Client: The target is a DUF4825 domain-containing protein from Macrococcus, and the site spans a helical surface and a neighbouring strand. The binder is a nanobody.

Target sequence: MKIGGPPVNKLLIAITILLLSACGQQKVDNVDSLWKHKTEYVGDNSKVINILSEAGAKDIGDYKIKIESDKKPYGLKVNYENVKDMDPEQLEKLAAVTMGLVGNLERMQINADGKDYDYTIDEINKKFNKDVKDLSKDKQKLKSFLEK

Starting nanobody: EVQLVESGGGLVQPGGSLRLSCAASGFTISSNEMSWVRQAPGKGLEWIGRILHTGTTYYNPSLKSLVTISRDNSKNTLYLQMNSLRAEDTATYYCARADYIITNDGEIIVGVMIYWGQGTTVTVSS

Computed backbone of the complex, before any changes:
Amino acid sequence: MKIGGPPVNKLLIAITILLLSACGQQKVDNVDSLWKHKTEYVGDNSKVINILSEAGAKDIGDYKIKIESDKKPYGLKVNYENVKDMDPEQLEKLAAVTMGLVGNLERMQINADGKDYDYTIDEINKKFNKDVKDLSKDKQKLKSFLEK
Amino acid sequence: EVQLVESGGGLVQPGGSLRLSCAASGFTISSNEMSWVRQAPGKGLEWIGRILHTGTTYYNPSLKSLVTISRDNSKNTLYLQMNSLRAEDTATYYCARADYIITNDGEIIVGVMIYWGQGTTVTVSS
């Protein structure tokens, strides 16, 4: 923990979670920011975190992530602690945008409301009837995807 | 190095207004999540609100009518506007930059307020 002021505590994190859940807004206007943060590597913590946030992860609540890059296929776990009302379609879109913009990411697990939602790149591509890796290759495709 | 310097605190009468500033150096405010937090004498930390890199703001519901967070990216400075101040708003006010931490088991906790300023003290008194 880096020094600079009062220590961070669980109460502050919990307050943040409650306020985020109340907003629930769509982030179609984040095209430029998402495009800026696309990356080839799931191990790029800062870009991956920014992609998740801009794709709507913070609207759902506060979360922890675990990067699973010891063996292929590379994965990402997202764990929410205090999410009450959540739309599974929101999670599917979050997974599609994240796997589309992180080049070597091929699977995600999102734990929310006590349940695991597992996604593979093949399942996501089938669900959206497109190769979501194209979202990182064509900014207009990213824009069109986010507008839906 | 990352530095945050709060200013603008002081003595203000009940019902008054005050704008606090947080000058940032070593990083770009508009590329980071920033928060305001306060600590009343003898009390714990109370989160006031935050501004995301997109400019979207979120507030503690109990303080929402009292405060407004804004920034001036050309000055790399974060602001907290406070209105209709009451004696219970007497506190040291801090700005903070959120970042992530990595735990011993390799989890990444997002949105942790790691970099803090020294604080500026606001006293609301007759």

Consultant: All the structures and binding effects we discuss are computed, with none measured. Numbering is sequential along each chain and follows no antibody scheme. Mutations are always in the binder.

Client: Take glutamate 33 to aspartate in CDR1, with valine 110 to proline in CDR3. Glu33 forms a salt bridge with target Lys58, while Val110 rests against target Ile49 and Tyr63 and shares a backbone hydrogen bond with the latter. Does the pair improve or spoil binding?

Consultant: It is predicted to spoil it badly, and no reliable pose emerges. Proline cannot donate a backbone hydrogen bond and aspartate has less reach, so either could be responsible.

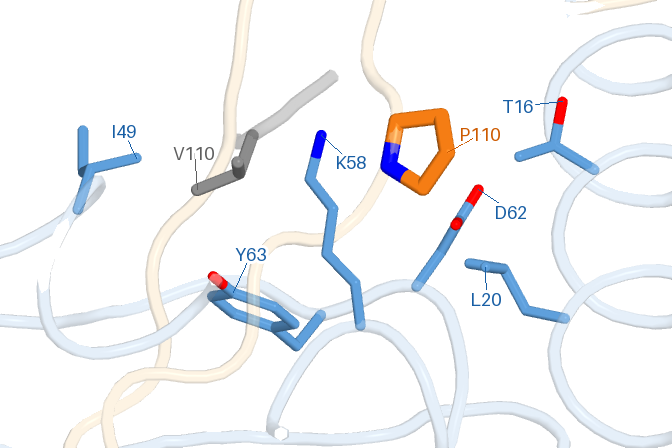
Valine 110 to proline, laid onto the earlier pose near target Ile49 and Tyr63, with the old side chain gray, the new one orange and target residues blue. Each close-up shows one of several predicted models, with close polar atoms joined by dashes; some don't hold up in repeat predictions, and the text doesn't count them.

Client: Try glutamate 33 to aspartate with histidine 53 to asparagine. His53, in CDR2, touches and hydrogen-bonds to target Glu54. Does that raise, lower or preserve binding?

Consultant: It lowers predicted binding. The placement is too uncertain for contacts to explain why.

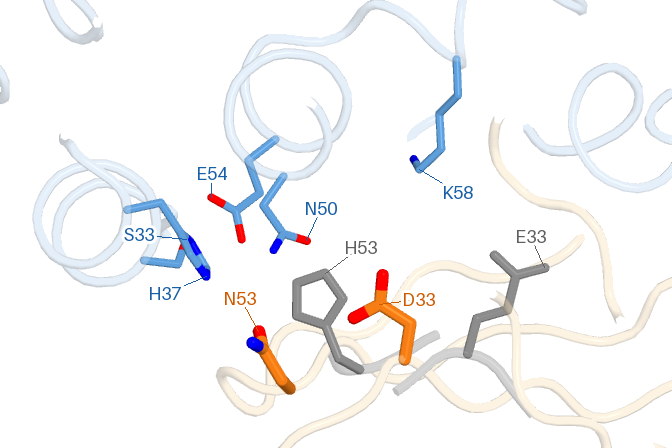
Histidine 53 to asparagine and glutamate 33 to aspartate, near target Glu54 and Lys58.

Client: Pair histidine 53 to asparagine with methionine 113 to leucine. Met113, in CDR3, lies against target Leu12. Is this mutant a stronger binder?

Consultant: Yes, stronger as modelled, so it becomes the current lead. Asn53 keeps the hydrogen bond to target Glu54, while Leu113 has no lasting contact. The binder shifts, and its Glu107 loses a salt bridge to target Lys64. These contacts don't explain the gain, and neither mutation can take sole credit.

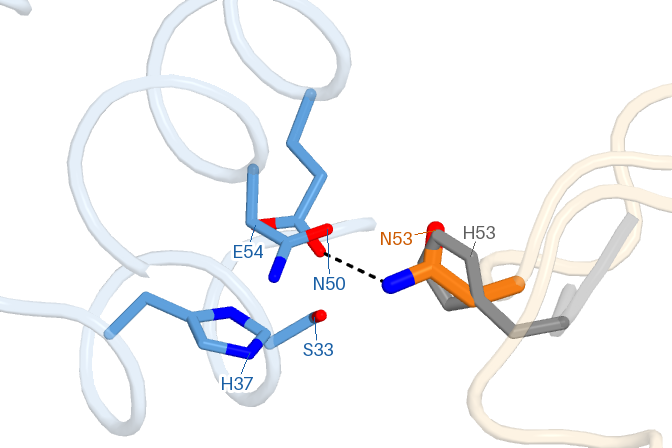
Histidine 53 to asparagine, near target Asn50 and Glu54.

Client: What about glutamate 33 to glutamine with tyrosine 58 to histidine? Glu33 pairs with target Lys58, and the binder's Tyr58, in CDR2, touches target Gly24 and hydrogen-bonds to target Asp59. Does that help or hurt?

Consultant: It is expected to hurt. In a shifted pose, Gln33 only grazes target Lys58, and His58 meets target Gln25. Losing the charge pair is a plausible cause.

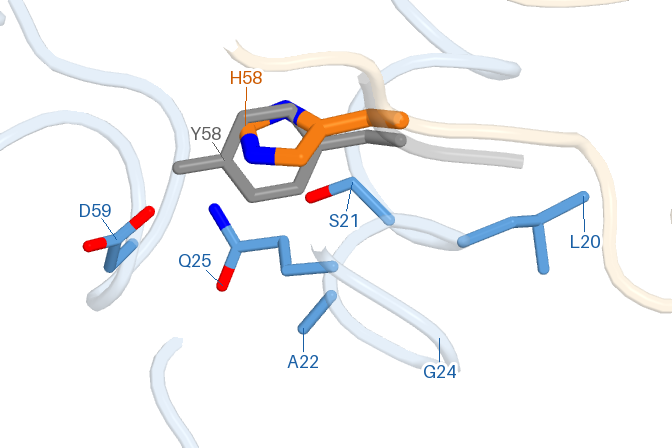
Tyrosine 58 to histidine, near target Gly24, Gln25 and Asp59.

Client: Ile108, in CDR3, contacts target Asn45 and Ile65 and pairs with the latter's backbone. Does isoleucine 108 to phenylalanine raise, lower or preserve binding?

Consultant: It lowers computed binding. Phe108 keeps those contacts and adds target Ile49 and Ile67, but the binder moves and its Tyr100 leaves target Asn45. The larger ring may disturb the neighbouring fit.

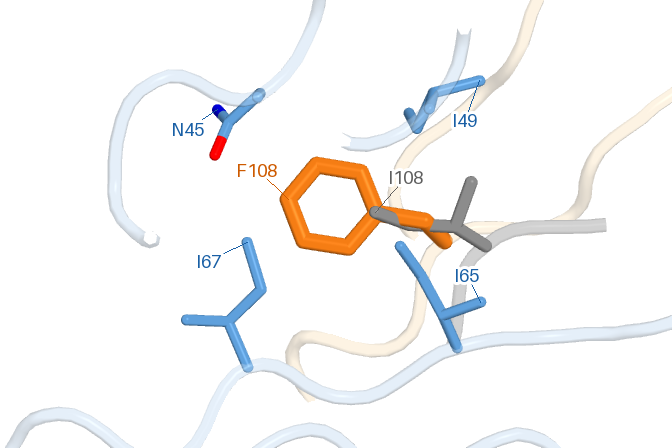
Isoleucine 108 to phenylalanine, among target Asn45, Ile49, Ile65 and Ile67.

Client: Consider asparagine 53 to histidine with threonine 54 to lysine. Asn53 hydrogen-bonds to target Glu54, and Thr54 leans on it. Is this mutant stronger?

Consultant: No, it is predicted to be weaker. His53 bonds to and touches target Glu54, but the pose changes and Lys54 only brushes target Asn30, Ser53 and Glu54. A nearby opposite charge doesn't guarantee a salt bridge, though either mutation could cause the loss.

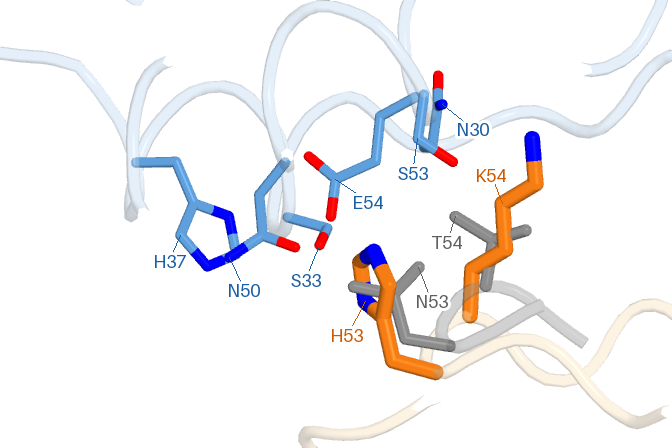
Asparagine 53 to histidine and threonine 54 to lysine, near target Asn30, Ser53 and Glu54.

Client: Tyr100, in CDR3, lies across target Asn45 and Ile49. Does tyrosine 100 to isoleucine tend to improve or spoil binding?

Consultant: It spoils it in the prediction. The binder shifts, and Ile100 reaches only target Ile49. The branched side chain probably cannot span the surface that the ring covers.

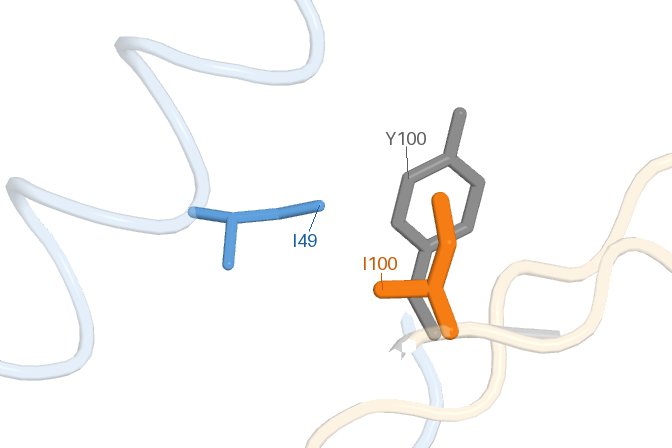
Tyrosine 100 to isoleucine beside target Ile49, with the old binder laid onto the new pose.

Client: Take tyrosine 58 to histidine alone, replacing the ring that meets target Gly24 and Asp59. Does binding rise, fall or hold?

Consultant: Predicted binding rises, making this the current lead. His58 touches target Ile15, and the binder resettles with Leu52 against target Lys58 and Asp59, and Asn53 against target Ser53. That broader CDR2 contact may explain the gain. It also points to Gln33 as the liability in the earlier pairing.

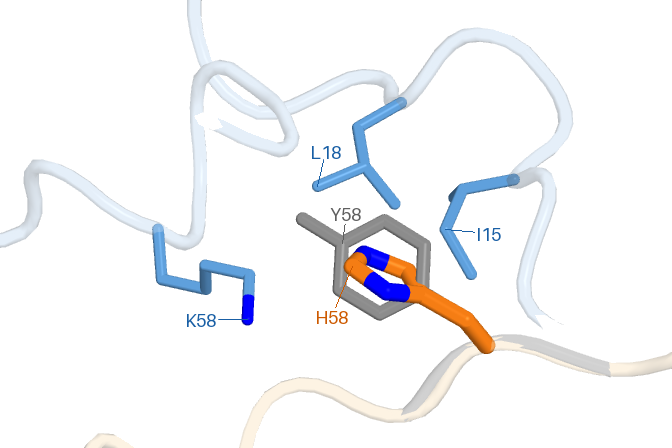
Tyrosine 58 to histidine near target Ile15 and Leu18, with the old binder laid onto the new pose.

Client: Now aspartate 105 to lysine with leucine 113 to aspartate, both in CDR3. Asp105 has a backbone hydrogen bond with target Lys66, and Leu113 has no regular partner. Is this a stronger binder?

Consultant: No, it is modelled as far weaker, with no dependable pose. Lys105 might repel target Lys66, or a charge at 113 might unsettle the loop.

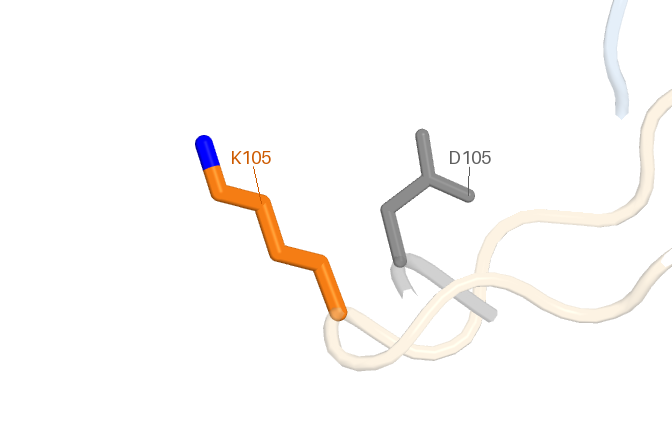
Aspartate 105 to lysine, with no target residue near enough to draw.

Client: Would glutamate 33 to aspartate with leucine 113 to methionine improve or spoil things? Glu33 still pairs with target Lys58, and Leu113 remains unengaged.

Consultant: It spoils predicted binding severely. Asp33 keeps the salt bridge and Met113 touches target Ile17, but binder Arg50 loses its contact with target Lys58, and Leu52 and Thr54 lose their packing and hydrogen bond, respectively, with target Asp59. Perhaps the shorter acid holds its bridge by pulling CDR2 out of place.

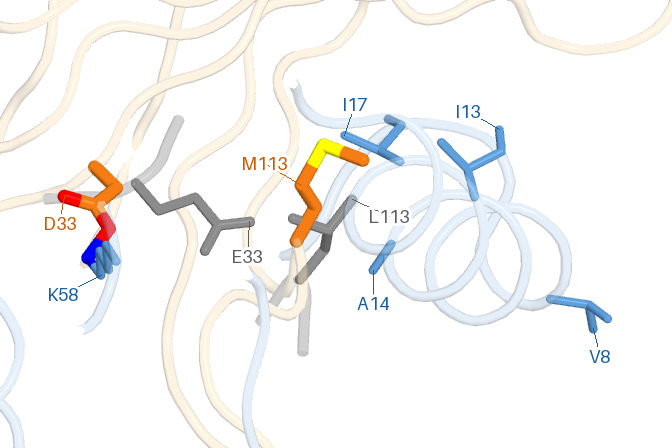
Leucine 113 to methionine and glutamate 33 to aspartate, near target Ile17 and Lys58.

Client: His58 rests on target Ile15. Tell me whether histidine 58 to glutamine raises, lowers or preserves binding.

Consultant: It raises computed binding and joins the current lead. Gln58 just skims target Asp59, and in the shifted pose Asn53 loses its hydrogen bond to target Glu54. The contacts leave this gain unexplained.

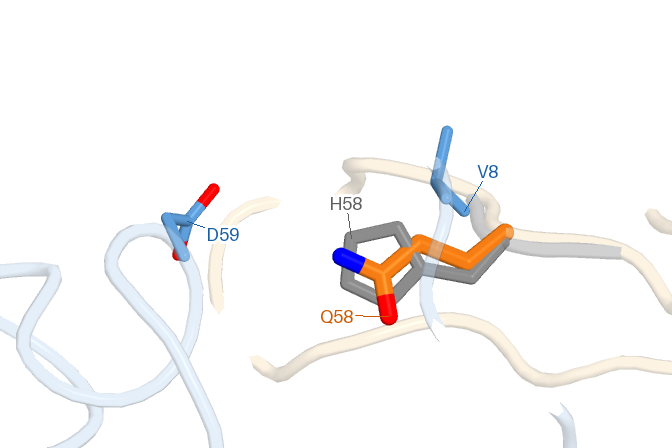
Histidine 58 to glutamine near target Val8 and Asp59, with the old binder laid onto the new pose.

Client: Tyrosine 100 to histidine changes the ring covering target Asn45 and Ile49. Is that mutant stronger?

Consultant: No, it is expected to be weaker. His100 retains only target Ile49, although binder Asn53 regains its bond to target Glu54. Like isoleucine, histidine misses target Asn45, suggesting that tyrosine's reach matters.

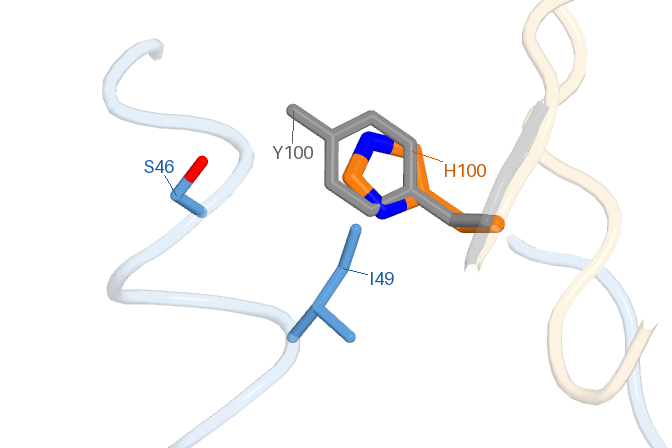
Tyrosine 100 to histidine near target Ser46 and Ile49, with the old binder laid onto the new pose.

Client: Try glutamine 58 to tyrosine with leucine 113 to isoleucine. Gln58 grazes target Asp59, and Leu113 holds nothing steadily. Does binding improve or suffer?

Consultant: It suffers greatly in the model. Tyr58 meets target Leu19, and Ile113 brushes target Leu11, Leu12 and Ile15. The binder moves, and its Thr54 and Thr56 lose their hydrogen bonds to target Asp59, which probably outweighs the new hydrophobic contacts.

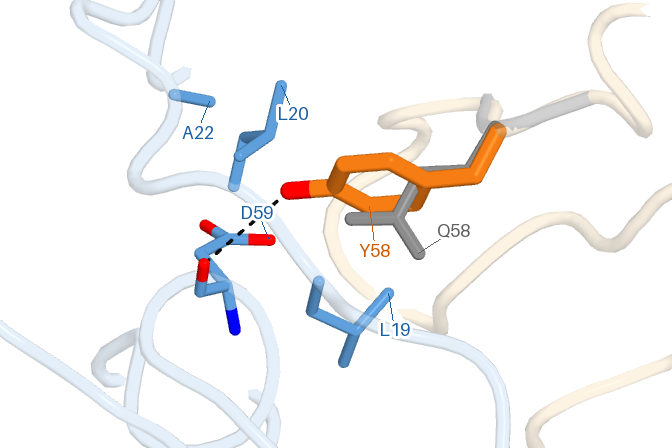
Glutamine 58 to tyrosine near target Leu19 and Asp59, with the old binder laid onto the new pose.

Client: Glutamate 33 to tyrosine with tyrosine 100 to aspartate replaces the partner of target Lys58 and the ring over target Asn45 and Ile49. Is binding raised, lowered or preserved?

Consultant: Predicted binding drops sharply, and the binder cannot be placed reliably. Removing the salt bridge and putting a charge beside a hydrophobic residue could both contribute.

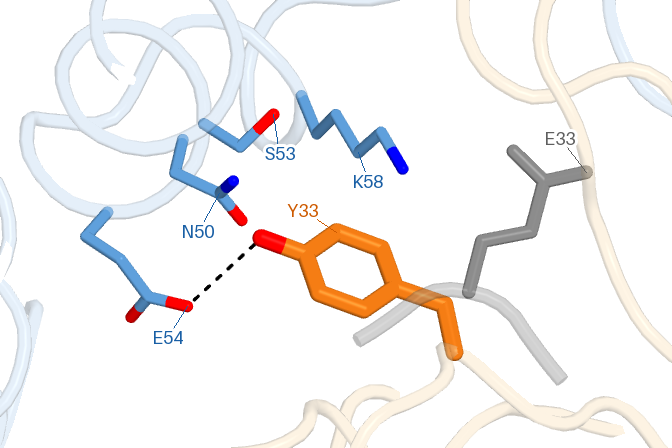
Glutamate 33 to tyrosine, near target Glu54 and Lys58.

Client: Val110 sits against target Ile49 and Tyr63, pairing with the latter's backbone. Is the valine 110 to alanine mutant stronger?

Consultant: No, it is computed to be much weaker. Ala110 still touches target Tyr63 but loses the backbone bond and target Ile49. Binder Thr54 and Thr56 also lose their bonds to target Asp59. Valine's bulk seems to steady the whole pose.

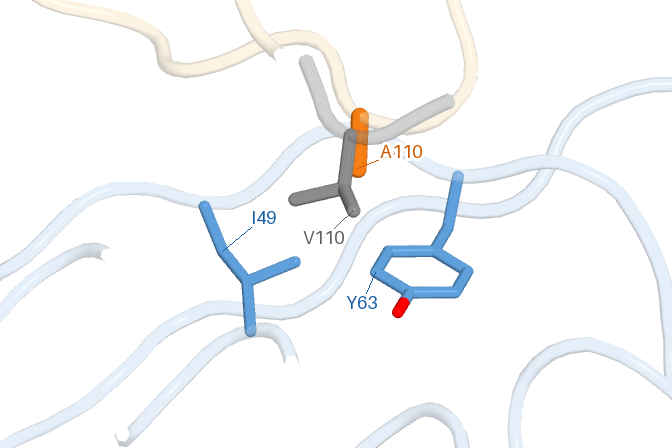
Valine 110 to alanine beside target Ile49 and Tyr63, with the old binder laid onto the new pose.

Client: What of glutamate 33 to aspartate with alanine 98 to serine? Glu33 bridges to target Lys58, while Ala98, in CDR3, has no persistent target contact. Do they improve or spoil binding?

Consultant: They are predicted to spoil it badly. Asp33 keeps the bridge and Ser98 finds no partner, but CDR2 loses contacts with target Ser53 and Asp59. Again the acid's length may matter, though an effect of serine on the loop remains possible.

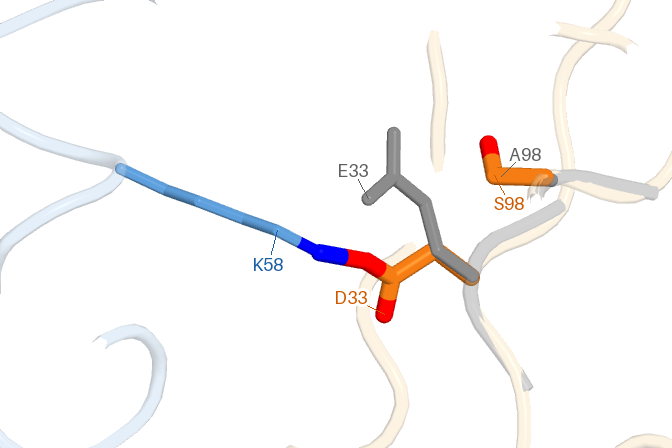
Glutamate 33 to aspartate and alanine 98 to serine, with target Lys58 and the old binder laid onto the new pose.

Client: Take serine 31 to aspartate in CDR1, with threonine 56 to asparagine in CDR2. Ser31 lightly touches target Ser33 and Asn50, and Thr56 hydrogen-bonds to target Asp59. Does binding rise, fall or hold?

Consultant: Modelled binding rises, and both mutations enter the current lead. The pose adjusts, with Asp31 forming a salt bridge to target Lys36 and touching target His37, while Asn56 keeps the bond to target Asp59. The new charge pair plausibly helps, despite the like charge of target Glu54 nearby.

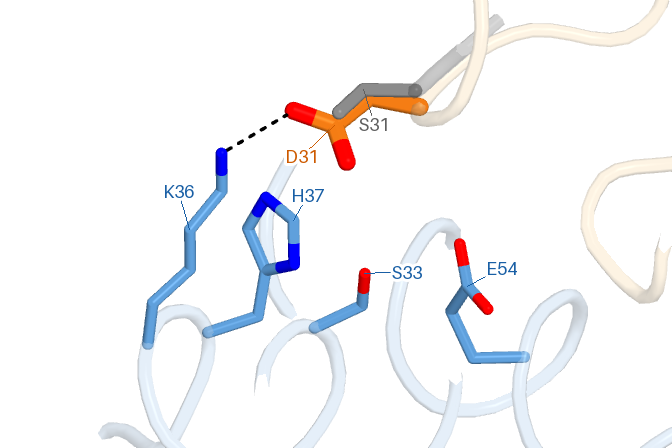
Serine 31 to aspartate, near target Lys36, His37 and Glu54.

Client: Aspartate 31 to serine with asparagine 56 to serine changes those partners of target Lys36, His37 and Asp59. Is this mutant stronger?

Consultant: No, it is predicted to be weaker. Ser56 still bonds to target Asp59, but in the shifted pose Ser31 only grazes target Lys36 and Asn50. That fits a useful salt bridge at 31, without isolating its effect.

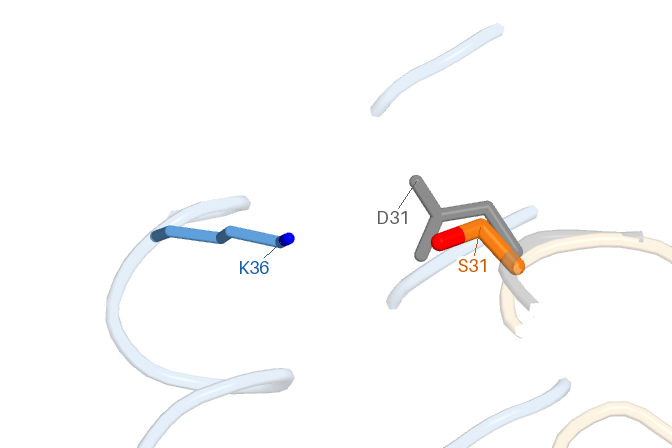
Aspartate 31 to serine beside target Lys36, with the old binder laid onto the new pose.

Client: Which design is best overall?

Consultant: The one carrying serine 31 to aspartate, histidine 53 to asparagine, threonine 56 to asparagine, tyrosine 58 to glutamine and methionine 113 to leucine. It is predicted to bind far better than the starting nanobody, with a confidently modelled interface.

Its sequence: EVQLVESGGGLVQPGGSLRLSCAASGFTISDNEMSWVRQAPGKGLEWIGRILNTGNTQYNPSLKSLVTISRDNSKNTLYLQMNSLRAEDTATYYCARADYIITNDGEIIVGVLIYWGQGTTVTVSS

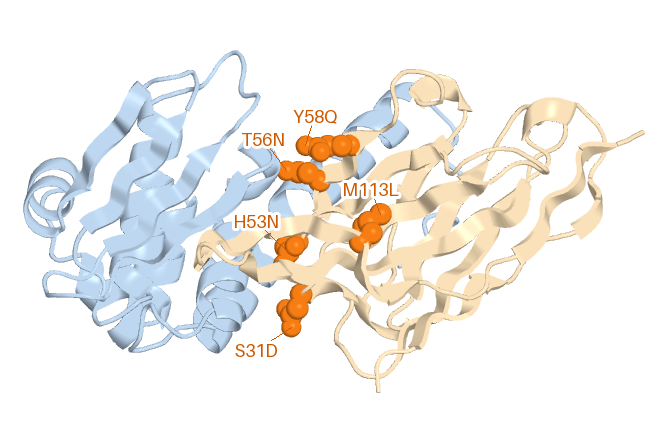
The whole final complex, with the target pale blue, the binder pale orange and side chains that differ from the start as orange spheres.

Client: So what does this target want from a binder?

Consultant: The predictions favor a CDR3 that pairs with the target's strand, with Ile108 and Val110 bonding to the backbone of target Ile65 and Tyr63, and Asp105 making a backbone hydrogen bond with target Lys66. Medium, branched hydrophobic side chains suit 108 and 110, and tyrosine at 100 spans target Asn45 and Ile49.

In CDR1 they favor acids facing lysines: Glu33 for target Lys58 and probably Asp31 for target Lys36. In CDR2 they favor compact polar residues, with Asn53 against target Ser53 and Glu54, and Thr54 and Asn56 bonding to target Asp59 beside the packing of binder Leu52. Glutamine is preferred to a ring at 58.

They argue against shrinking Val110, enlarging Ile108 or trading Tyr100 for something smaller. Replacing Glu33, even with aspartate, also looks risky, though that evidence comes only from paired mutations. A new local contact seems worth little if it displaces the rest of the interface.